# Reading an Antibody Interface on Rpo11, One Swap at a Time

The target is Rpo11, a DNA-directed RNA polymerase subunit from Candidatus Parvarchaeota; the sequence shown may be one domain of it.

Target sequence: MMEIKVLEKEDSSIKFRVQGGTQSVLNLIKEEADSFDNVTFAGFVMEHPLEKSSIFVIKTDGKDAEKTLKKIIEKTESDLKEAKKELNALFK

Starting design, an antibody Fv whose residues are numbered sequentially along each chain: VH: EVQLVESGGGLVQPGGSLRLSCAASGFDIKERPMHWVRQAPGKGLEWVASIYLRIETTSYADSVKGRFTISADTSKNTAYLQMNSLRAEDTAVYYCARLVKSKGGQPSEDYWGQGTLVTVSS VL: DIQMTQSPSSLSASVGDRVTITCRASQSNPNFFAWYQQKPGKAPKLLIYSATILQSGVPSRFSGSRSGTDFTLTISSLQPEDFATYYCQQTIYGRLTFGQGTKVEIK

Modelled complex:
């Protein structure tokens, strides 16, 4: 089960720990974050290779880090939902 | 091919109103920030307003805040600048622009319209 | 608030000269810093973005550099087509700021 703990939250920066997540999920979120024009930094660091604990940081140009992170997550979910729909159409 | 076409400029009296349009093609305005930049005759470039639909954010230069409203109609792929309480110092060529993306590793290009002239004069 | 001071406001130069234009900003945001060229009656044309990256199709005689809050556009050997007005531009906190412009004229 993935657990998220906010470590720092500011108007233009959010830092949080992800416990139990996979590197693949974090990379999807990072790649989506990089598609947003107002994102100045998005990245994560694996705390240990064998642990499922990472620290993710997102920074924005405006005072909109929280709104932007929410939109990033929404877009990531939408992309996966679209992929599921296309695959289900192929395998009815 | 990306294109931006401004329209709606003209002559207007002080205190009047105009609405400028920026018709976009070749990309979805929902996905990228759109900007209005003006240039008074013989003067430099001045940013006016921006809209970024993806994060539902607008911003305005102090000189126009409260008088101008930026908006968009995604079904028409068109951005707008509603200009109210116009003043002589608002006289300028108004450009709409989609600026270069500063990050993401993809090829990035800047696109500007041809500009539309707004003249505020008695 | 955020301010940018571009200098000089104008300069006269000959073909072949090295030209340097500077912008000093109250805050540094090199990821959203650009240089533009504008000729009379035309929209601005992007030269440099992210402070140092040359836009595709722009001649290599143009270069951008940064030291702290000082940003510099250099034309290593001025050509006839380079006589124009140049602007720096920065985005900070969702607000765009242009420098005052530098008009480069033939001597």

Every verdict on binding below rests on a computed score of a modelled interface, and the structures are computed too; nothing has been measured.

## 1. Heavy-chain R32N and T57D

Q: The first design makes two heavy-chain swaps, R32N in CDR-H1 and T57D in CDR-H2. How does the pair compare with the starting design?

A: It strongly underperforms in silico, so the starting design remains the best design so far. Before the swaps, heavy-chain Arg32 packs against target Asp37 and forms a salt bridge with it, while heavy-chain Thr57 only grazes target Asp64 and Lys67. The new design has no reliably predicted placement, so its contacts can't be read. Asn32 has no charge to offer Asp37, which probably hurts, but the two swaps come together and their shares can't be separated.

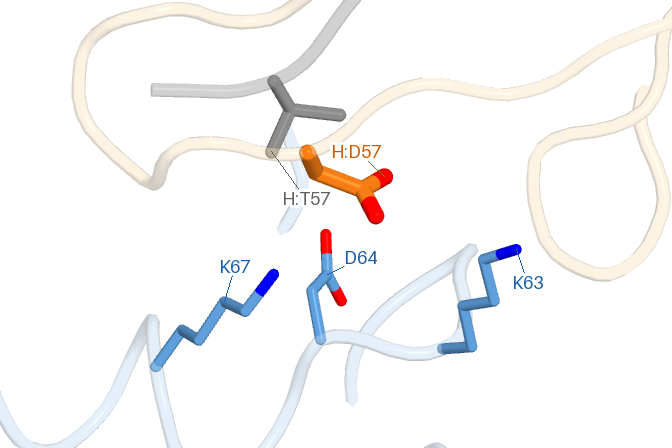
Close-up of heavy-chain T57D with target Lys63, Asp64 and Lys67; the old side chain is gray, the new one orange and the target's residues blue. Here and below, any dashes link polar atoms that lie close in one sampled model; some don't hold up in repeat predictions, and the text doesn't count them.

## 2. Heavy-chain Y52K and light-chain G94K

Q: Two lysines now enter the best design so far, at heavy-chain position 52 in CDR-H2 and light-chain position 94 in CDR-L3. Do Y52K and G94K help or hurt?

A: Together they are predicted to destabilize the complex, and neither is kept. Heavy-chain Tyr52 packs on target Asp37 and Asn38, and its side chain hydrogen-bonds to the backbone of Asp37. Lys52 gives that up for a salt bridge with target Asp61. Light-chain Gly94 loses its backbone hydrogen bond to Asp61, and Lys94 merely brushes Asp61 and Asp64. Neighboring light-chain Tyr93 also loses a backbone hydrogen bond to Asp61, though heavy-chain Ile55 gains packing on target Lys71. One new salt bridge seems not to repay the lost contacts; which swap costs more is unknown.

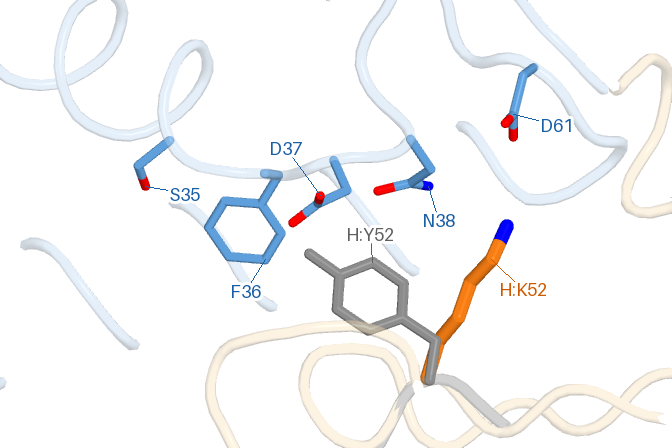
Close-up of heavy-chain Y52K with target Ser35, Phe36, Asp37, Asn38 and Asp61.

## 3. Heavy-chain K101W

Q: Heavy-chain position 101 lies in CDR-H3. What happens when K101W replaces its lysine with a large aromatic residue?

A: The swap is computed to be highly unfavorable, and the best design so far stays unchanged. Lys101 packs on target Asp37. With Trp101 the model settles on no dependable binding arrangement, so there are no new contacts to compare. A plausible reason is that tryptophan lacks the positive charge that suits an acidic neighbor.

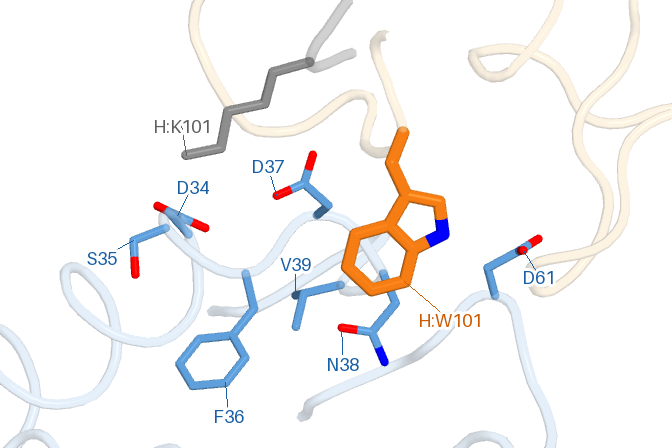
Close-up of heavy-chain K101W, laid onto the earlier design's pose, with target residues including Asp34, Phe36, Asp37 and Asp61.

## 4. Light-chain T91N

Q: Light-chain position 91 sits in CDR-L3. Is T91N, a change from one uncharged polar residue to another, expected to matter?

A: Yes, it is expected to hurt, and it is not carried forward. The local contact hardly changes: both Thr91 and Asn91 touch target Asp61 only lightly. The losses appear on the heavy chain, where Tyr52 drops its hydrogen bond to the backbone of target Asp37 and its packing there, and Arg54 drops its salt bridge with target Glu32. The contacts don't show why a light-chain swap should have this distant effect.

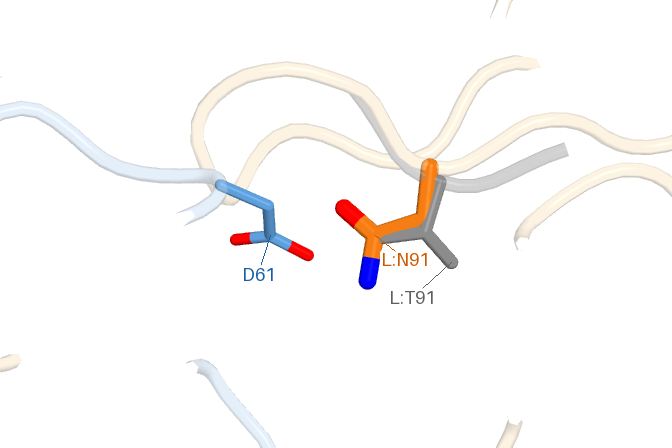
Close-up of light-chain T91N with target Asp61.

## 5. Light-chain T91D

Q: At the same light-chain position, T91D introduces a negative charge. How does it fare against the best design so far?

A: It is far inferior by the score, and Thr91 stays. Thr91 has only a light touch on target Asp61, and the Asp91 design has no trustworthy modelled pose. Placing one acid beside another likely creates repulsion.

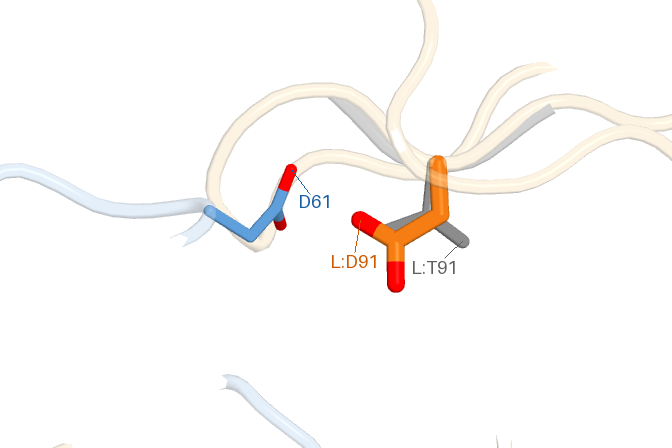
Close-up of light-chain T91D, laid onto the earlier design's pose, with target Asp61.

## 6. Heavy-chain Q106Y

Q: Heavy-chain position 106 lies in CDR-H3. What does Q106Y do?

A: It outperforms the best design so far in silico and takes its place. Yet neither Gln106 nor Tyr106 makes a steady contact with the target in this comparison, so the contacts leave the gain unexplained.

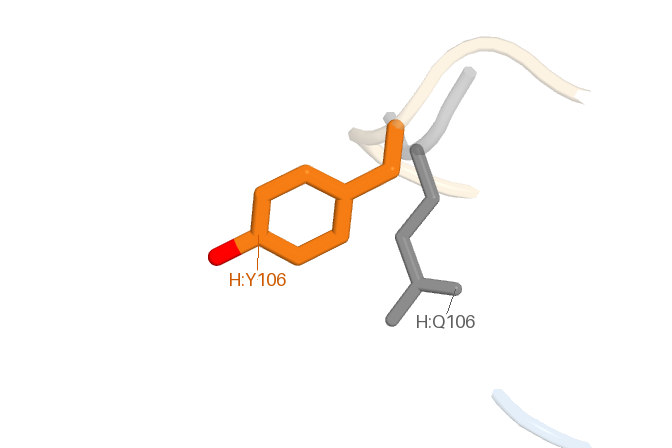
Close-up of heavy-chain Q106Y, with no target residue close enough to be drawn.

## 7. Heavy-chain G105Y

Q: With Tyr106 now in place, G105Y puts a second tyrosine beside it in CDR-H3. Does the score move?

A: Hardly: this design is computed to be neutral, and Gly105 is retained. Gly105 has no steady target contact, and Tyr105 does little more than skim target Glu31. So slight a contact plausibly adds little.

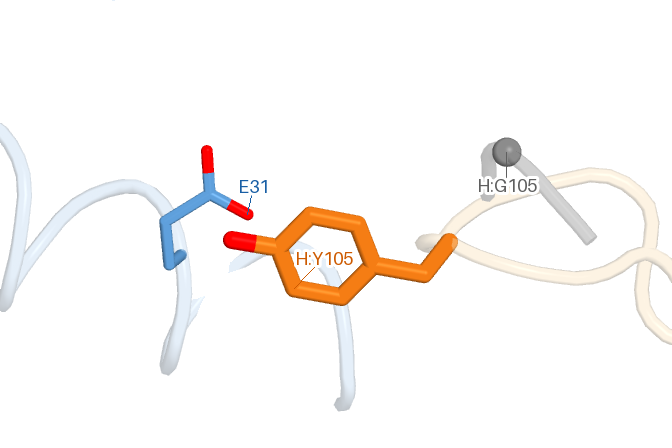
Close-up of heavy-chain G105Y with target Glu31.

## 8. Heavy-chain P33K

Q: Heavy-chain position 33 is in CDR-H1. What follows when P33K trades a rigid, uncharged residue for a long, positive one?

A: The swap is predicted to stabilize the complex, and it joins the best design so far. Pro33 packs on target Asp37; Lys33 keeps that packing and adds a backbone hydrogen bond to Asp37. Nearby, heavy-chain Tyr52 now packs on target Phe36, and Ile55 on Asp64 and Lys71. In exchange, heavy-chain Glu56 stops packing on Lys71 and light-chain Tyr93 stops packing on Gly62. Lysine's positive charge probably suits this acidic spot.

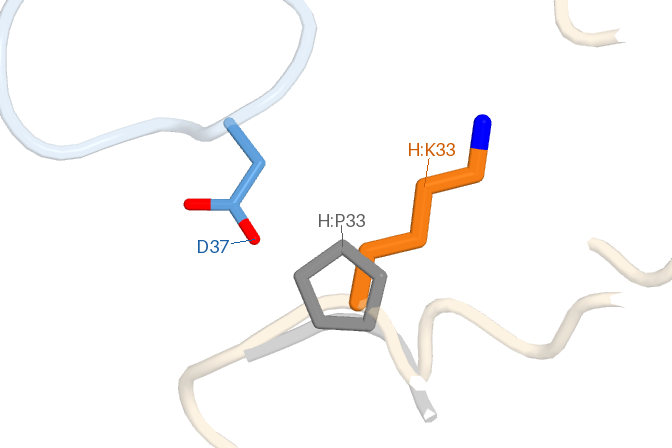
Close-up of heavy-chain P33K with target Asp37.

## 9. Heavy-chain I55K

Q: Would a lysine also serve at heavy-chain position 55, in CDR-H2? The design is I55K.

A: No, it is computed to be highly unfavorable, and Ile55 remains. Ile55 packs on target Phe36, Asp64, Thr68 and Lys71. The Lys55 design yields no pose firm enough to interpret. The likely problem is a charged side chain replacing an oily one in a spot that includes Phe36.

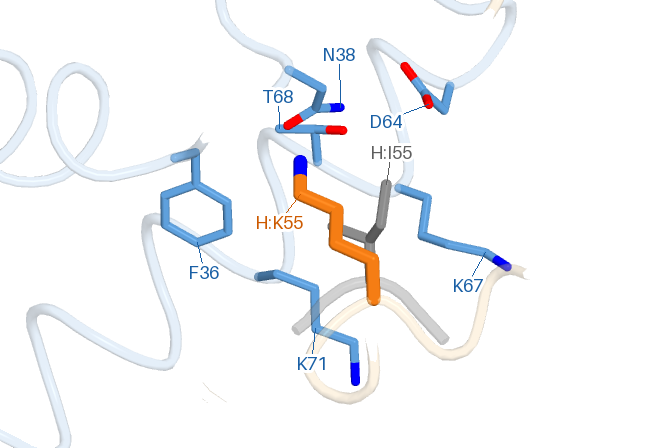
Close-up of heavy-chain I55K, laid onto the earlier design's pose, with target residues including Phe36, Asp64, Thr68 and Lys71.

## 10. Heavy-chain R54S

Q: R54S shortens heavy-chain residue 54, in CDR-H2, and removes its charge. What is the predicted effect?

A: The design is inferior by the score, so Arg54 is kept. Arg54 has a salt bridge with target Glu32, side-chain hydrogen bonds to both the backbone and side chain of Ser35, and packing on Phe36. Ser54 retains only the packing, and heavy-chain Tyr52 loses its own packing on Phe36. Small, uncharged serine can't replace the salt bridge, which probably accounts for some of the loss.

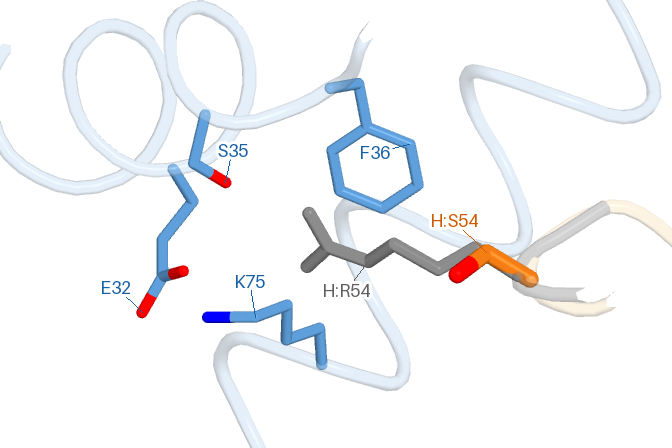
Close-up of heavy-chain R54S with target Glu32, Ser35, Phe36 and Lys75.

## 11. Heavy-chain I55T

Q: Position 55 returns with a milder change, I55T, which is smaller and more polar but uncharged. Is that tolerated?

A: It underperforms in silico, and isoleucine stays. Thr55 still packs on target Phe36 and Thr68 but no longer on Asp64 or Lys71. Elsewhere, heavy-chain Glu56 gains a backbone hydrogen bond to target Lys67, while Arg54 loses its salt bridge with Glu32. Threonine probably offers too little oily surface here.

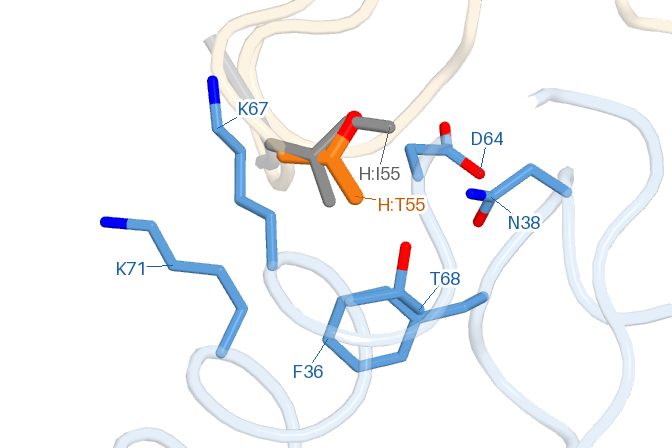
Close-up of heavy-chain I55T with target residues including Phe36, Asp64, Thr68 and Lys71.

## 12. Heavy-chain K103S and light-chain Y93L

Q: This design pairs K103S in CDR-H3 with Y93L in CDR-L3. How do the two swaps score together?

A: The pair is computed to be favorable and becomes the best design so far. Heavy-chain Lys103 gives up a salt bridge with target Asp34 and packing on Thr40; Ser103 instead forms a backbone-to-backbone hydrogen bond with Val39. Light-chain Leu93 keeps what Tyr93 has, a backbone-to-backbone hydrogen bond with Asp61 and packing on Lys63. Heavy-chain Ser102 gains a backbone-to-backbone hydrogen bond with Asp37 and a side-chain one to Asp61, and light-chain Asn31 gains a side-chain hydrogen bond to the backbone of Thr60. These new bonds may outweigh the lost salt bridge, but credit can't be divided between the swaps.

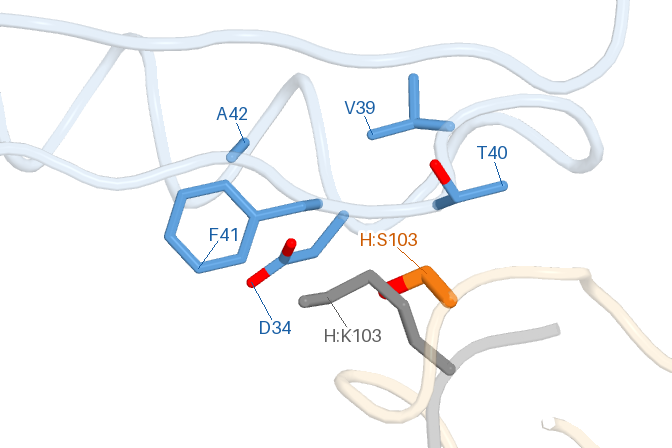
Close-up of heavy-chain K103S with target residues including Asp34, Val39 and Thr40.

## 13. Heavy-chain S102T

Q: S102T adds just one methyl group to a CDR-H3 residue. Does so small a change register?

A: It does, and it is predicted to destabilize the complex, so Ser102 stays. Ser102's hydrogen bonds with target Asp37 and Asp61 both vanish, leaving Thr102 without a steady contact. Heavy-chain Ser103 exchanges its backbone-to-backbone bond with Val39 for a side-chain bond to the same backbone. Light-chain Asn31 loses its bond to Thr60 and its packing on Asp61, while light-chain Phe32 gains packing on Thr40 and Asp61. The extra bulk may be what this spot can't absorb.

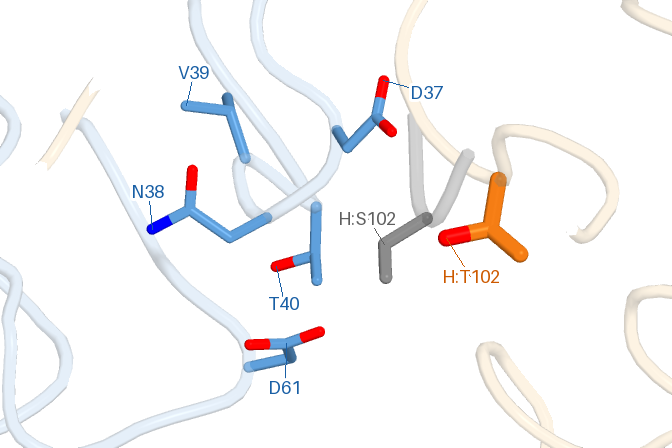
Close-up of heavy-chain S102T with target residues including Asp37, Val39 and Asp61.

## 14. Heavy-chain R32K

Q: At heavy-chain position 32 in CDR-H1, R32K preserves the positive charge. Is charge enough?

A: Apparently not: the swap is expected to hurt, and Arg32 is retained. Lys32 keeps the salt bridge with target Asp37 but loses the packing on it. Heavy-chain Lys101 gains a side-chain hydrogen bond to the backbone of Asp34, yet Ser103 loses its bond with Val39, and light-chain Asn31 and Thr91 lose their contacts with Thr60 and Asp61 respectively. Arginine's larger charged group probably covers Asp37 better.

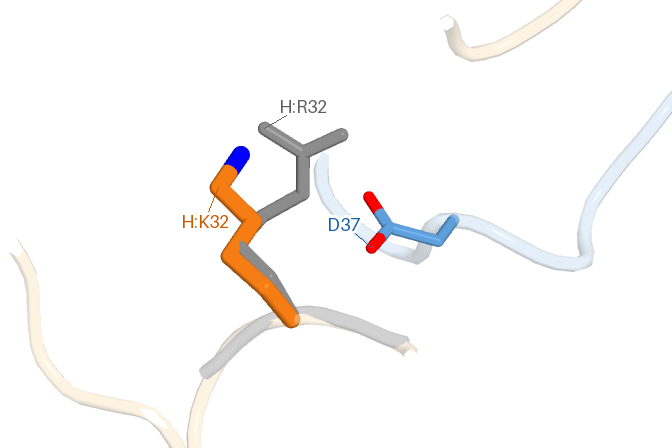
Close-up of heavy-chain R32K with target Asp37.

## 15. Heavy-chain E56D

Q: E56D shortens an acidic side chain in CDR-H2 without changing its charge. Where does that leave the score?

A: About level with the best design so far, which carries on with Glu56. Glu56 and Asp56 both form a salt bridge with target Lys71, and heavy-chain Ile55 gains packing on Lys67. Keeping the negative charge is probably what matters here.

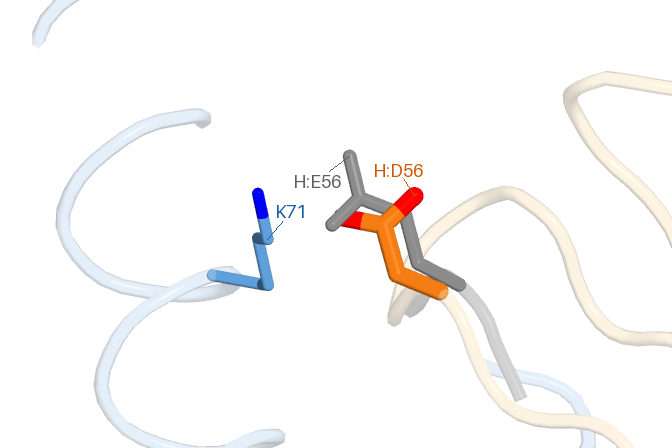
Close-up of heavy-chain E56D with target Lys71.

## 16. Heavy-chain R54E

Q: R54E reverses the charge at heavy-chain position 54. How does it compare with the best design so far?

A: It is far inferior by the score and is not adopted. Glu54 keeps the packing on target Phe36 but loses the salt bridge with Glu32 and both hydrogen bonds to Ser35. Heavy-chain Glu56 gains a backbone hydrogen bond to Lys67, which doesn't rescue the design. A negative side chain near Glu32 likely meets repulsion, which fits a larger drop than serine causes here.

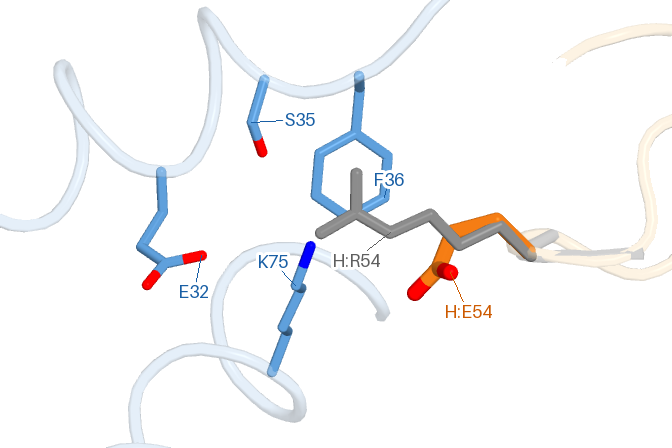
Close-up of heavy-chain R54E with target Glu32, Ser35, Phe36 and Lys75.

## The best design overall

The best design overall is the one reached with K103S and Y93L, which also carries Q106Y and P33K. It is predicted to be far superior to the starting design.

Final design sequence: VH: EVQLVESGGGLVQPGGSLRLSCAASGFDIKERKMHWVRQAPGKGLEWVASIYLRIETTSYADSVKGRFTISADTSKNTAYLQMNSLRAEDTAVYYCARLVKSSGGYPSEDYWGQGTLVTVSS VL: DIQMTQSPSSLSASVGDRVTITCRASQSNPNFFAWYQQKPGKAPKLLIYSATILQSGVPSRFSGSRSGTDFTLTISSLQPEDFATYYCQQTILGRLTFGQGTKVEIK

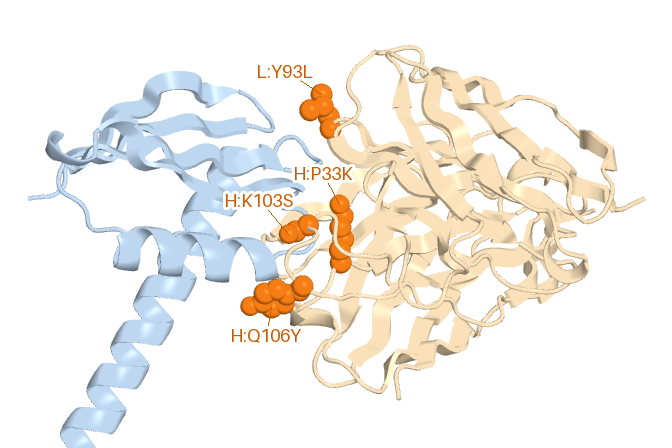
The whole final complex, with the target pale blue, the binder pale orange and the side chains that differ from the start shown as orange spheres.

## What this target wants from a binder

The predictions favor a binder that matches charge around an oily center. The target's acidic residues, Glu32, Asp37 and Asp61, call for positive side chains: arginine at heavy-chain positions 32 and 54, and lysine at 33 and 101. At 32, lysine scores worse than arginine, so shape appears to count as well as charge. Target Lys71 is best met by an acid at heavy-chain position 56, where glutamate and aspartate score alike.

Between these charges, heavy-chain Ile55 covers Phe36 and its neighbors; the predictions favor an oily side chain there over threonine or, especially, lysine. Tyr52 looks valuable too, though its only replacement was tested alongside another swap.

In CDR-H3, small Ser102 is favored over threonine. Ser103 and light-chain Leu93 are favored only as a pair, and Tyr106 helps for reasons the contacts leave open. On the light chain, Thr91 is preferred to asparagine and, by a wider margin, to aspartate.

What to avoid, then, is negative charge facing the target's acids, as at heavy-chain 54 and light-chain 91, and charge in the oily spot at heavy-chain 55. Extra bulk is also risky at heavy-chain 102, even when it is a single methyl group.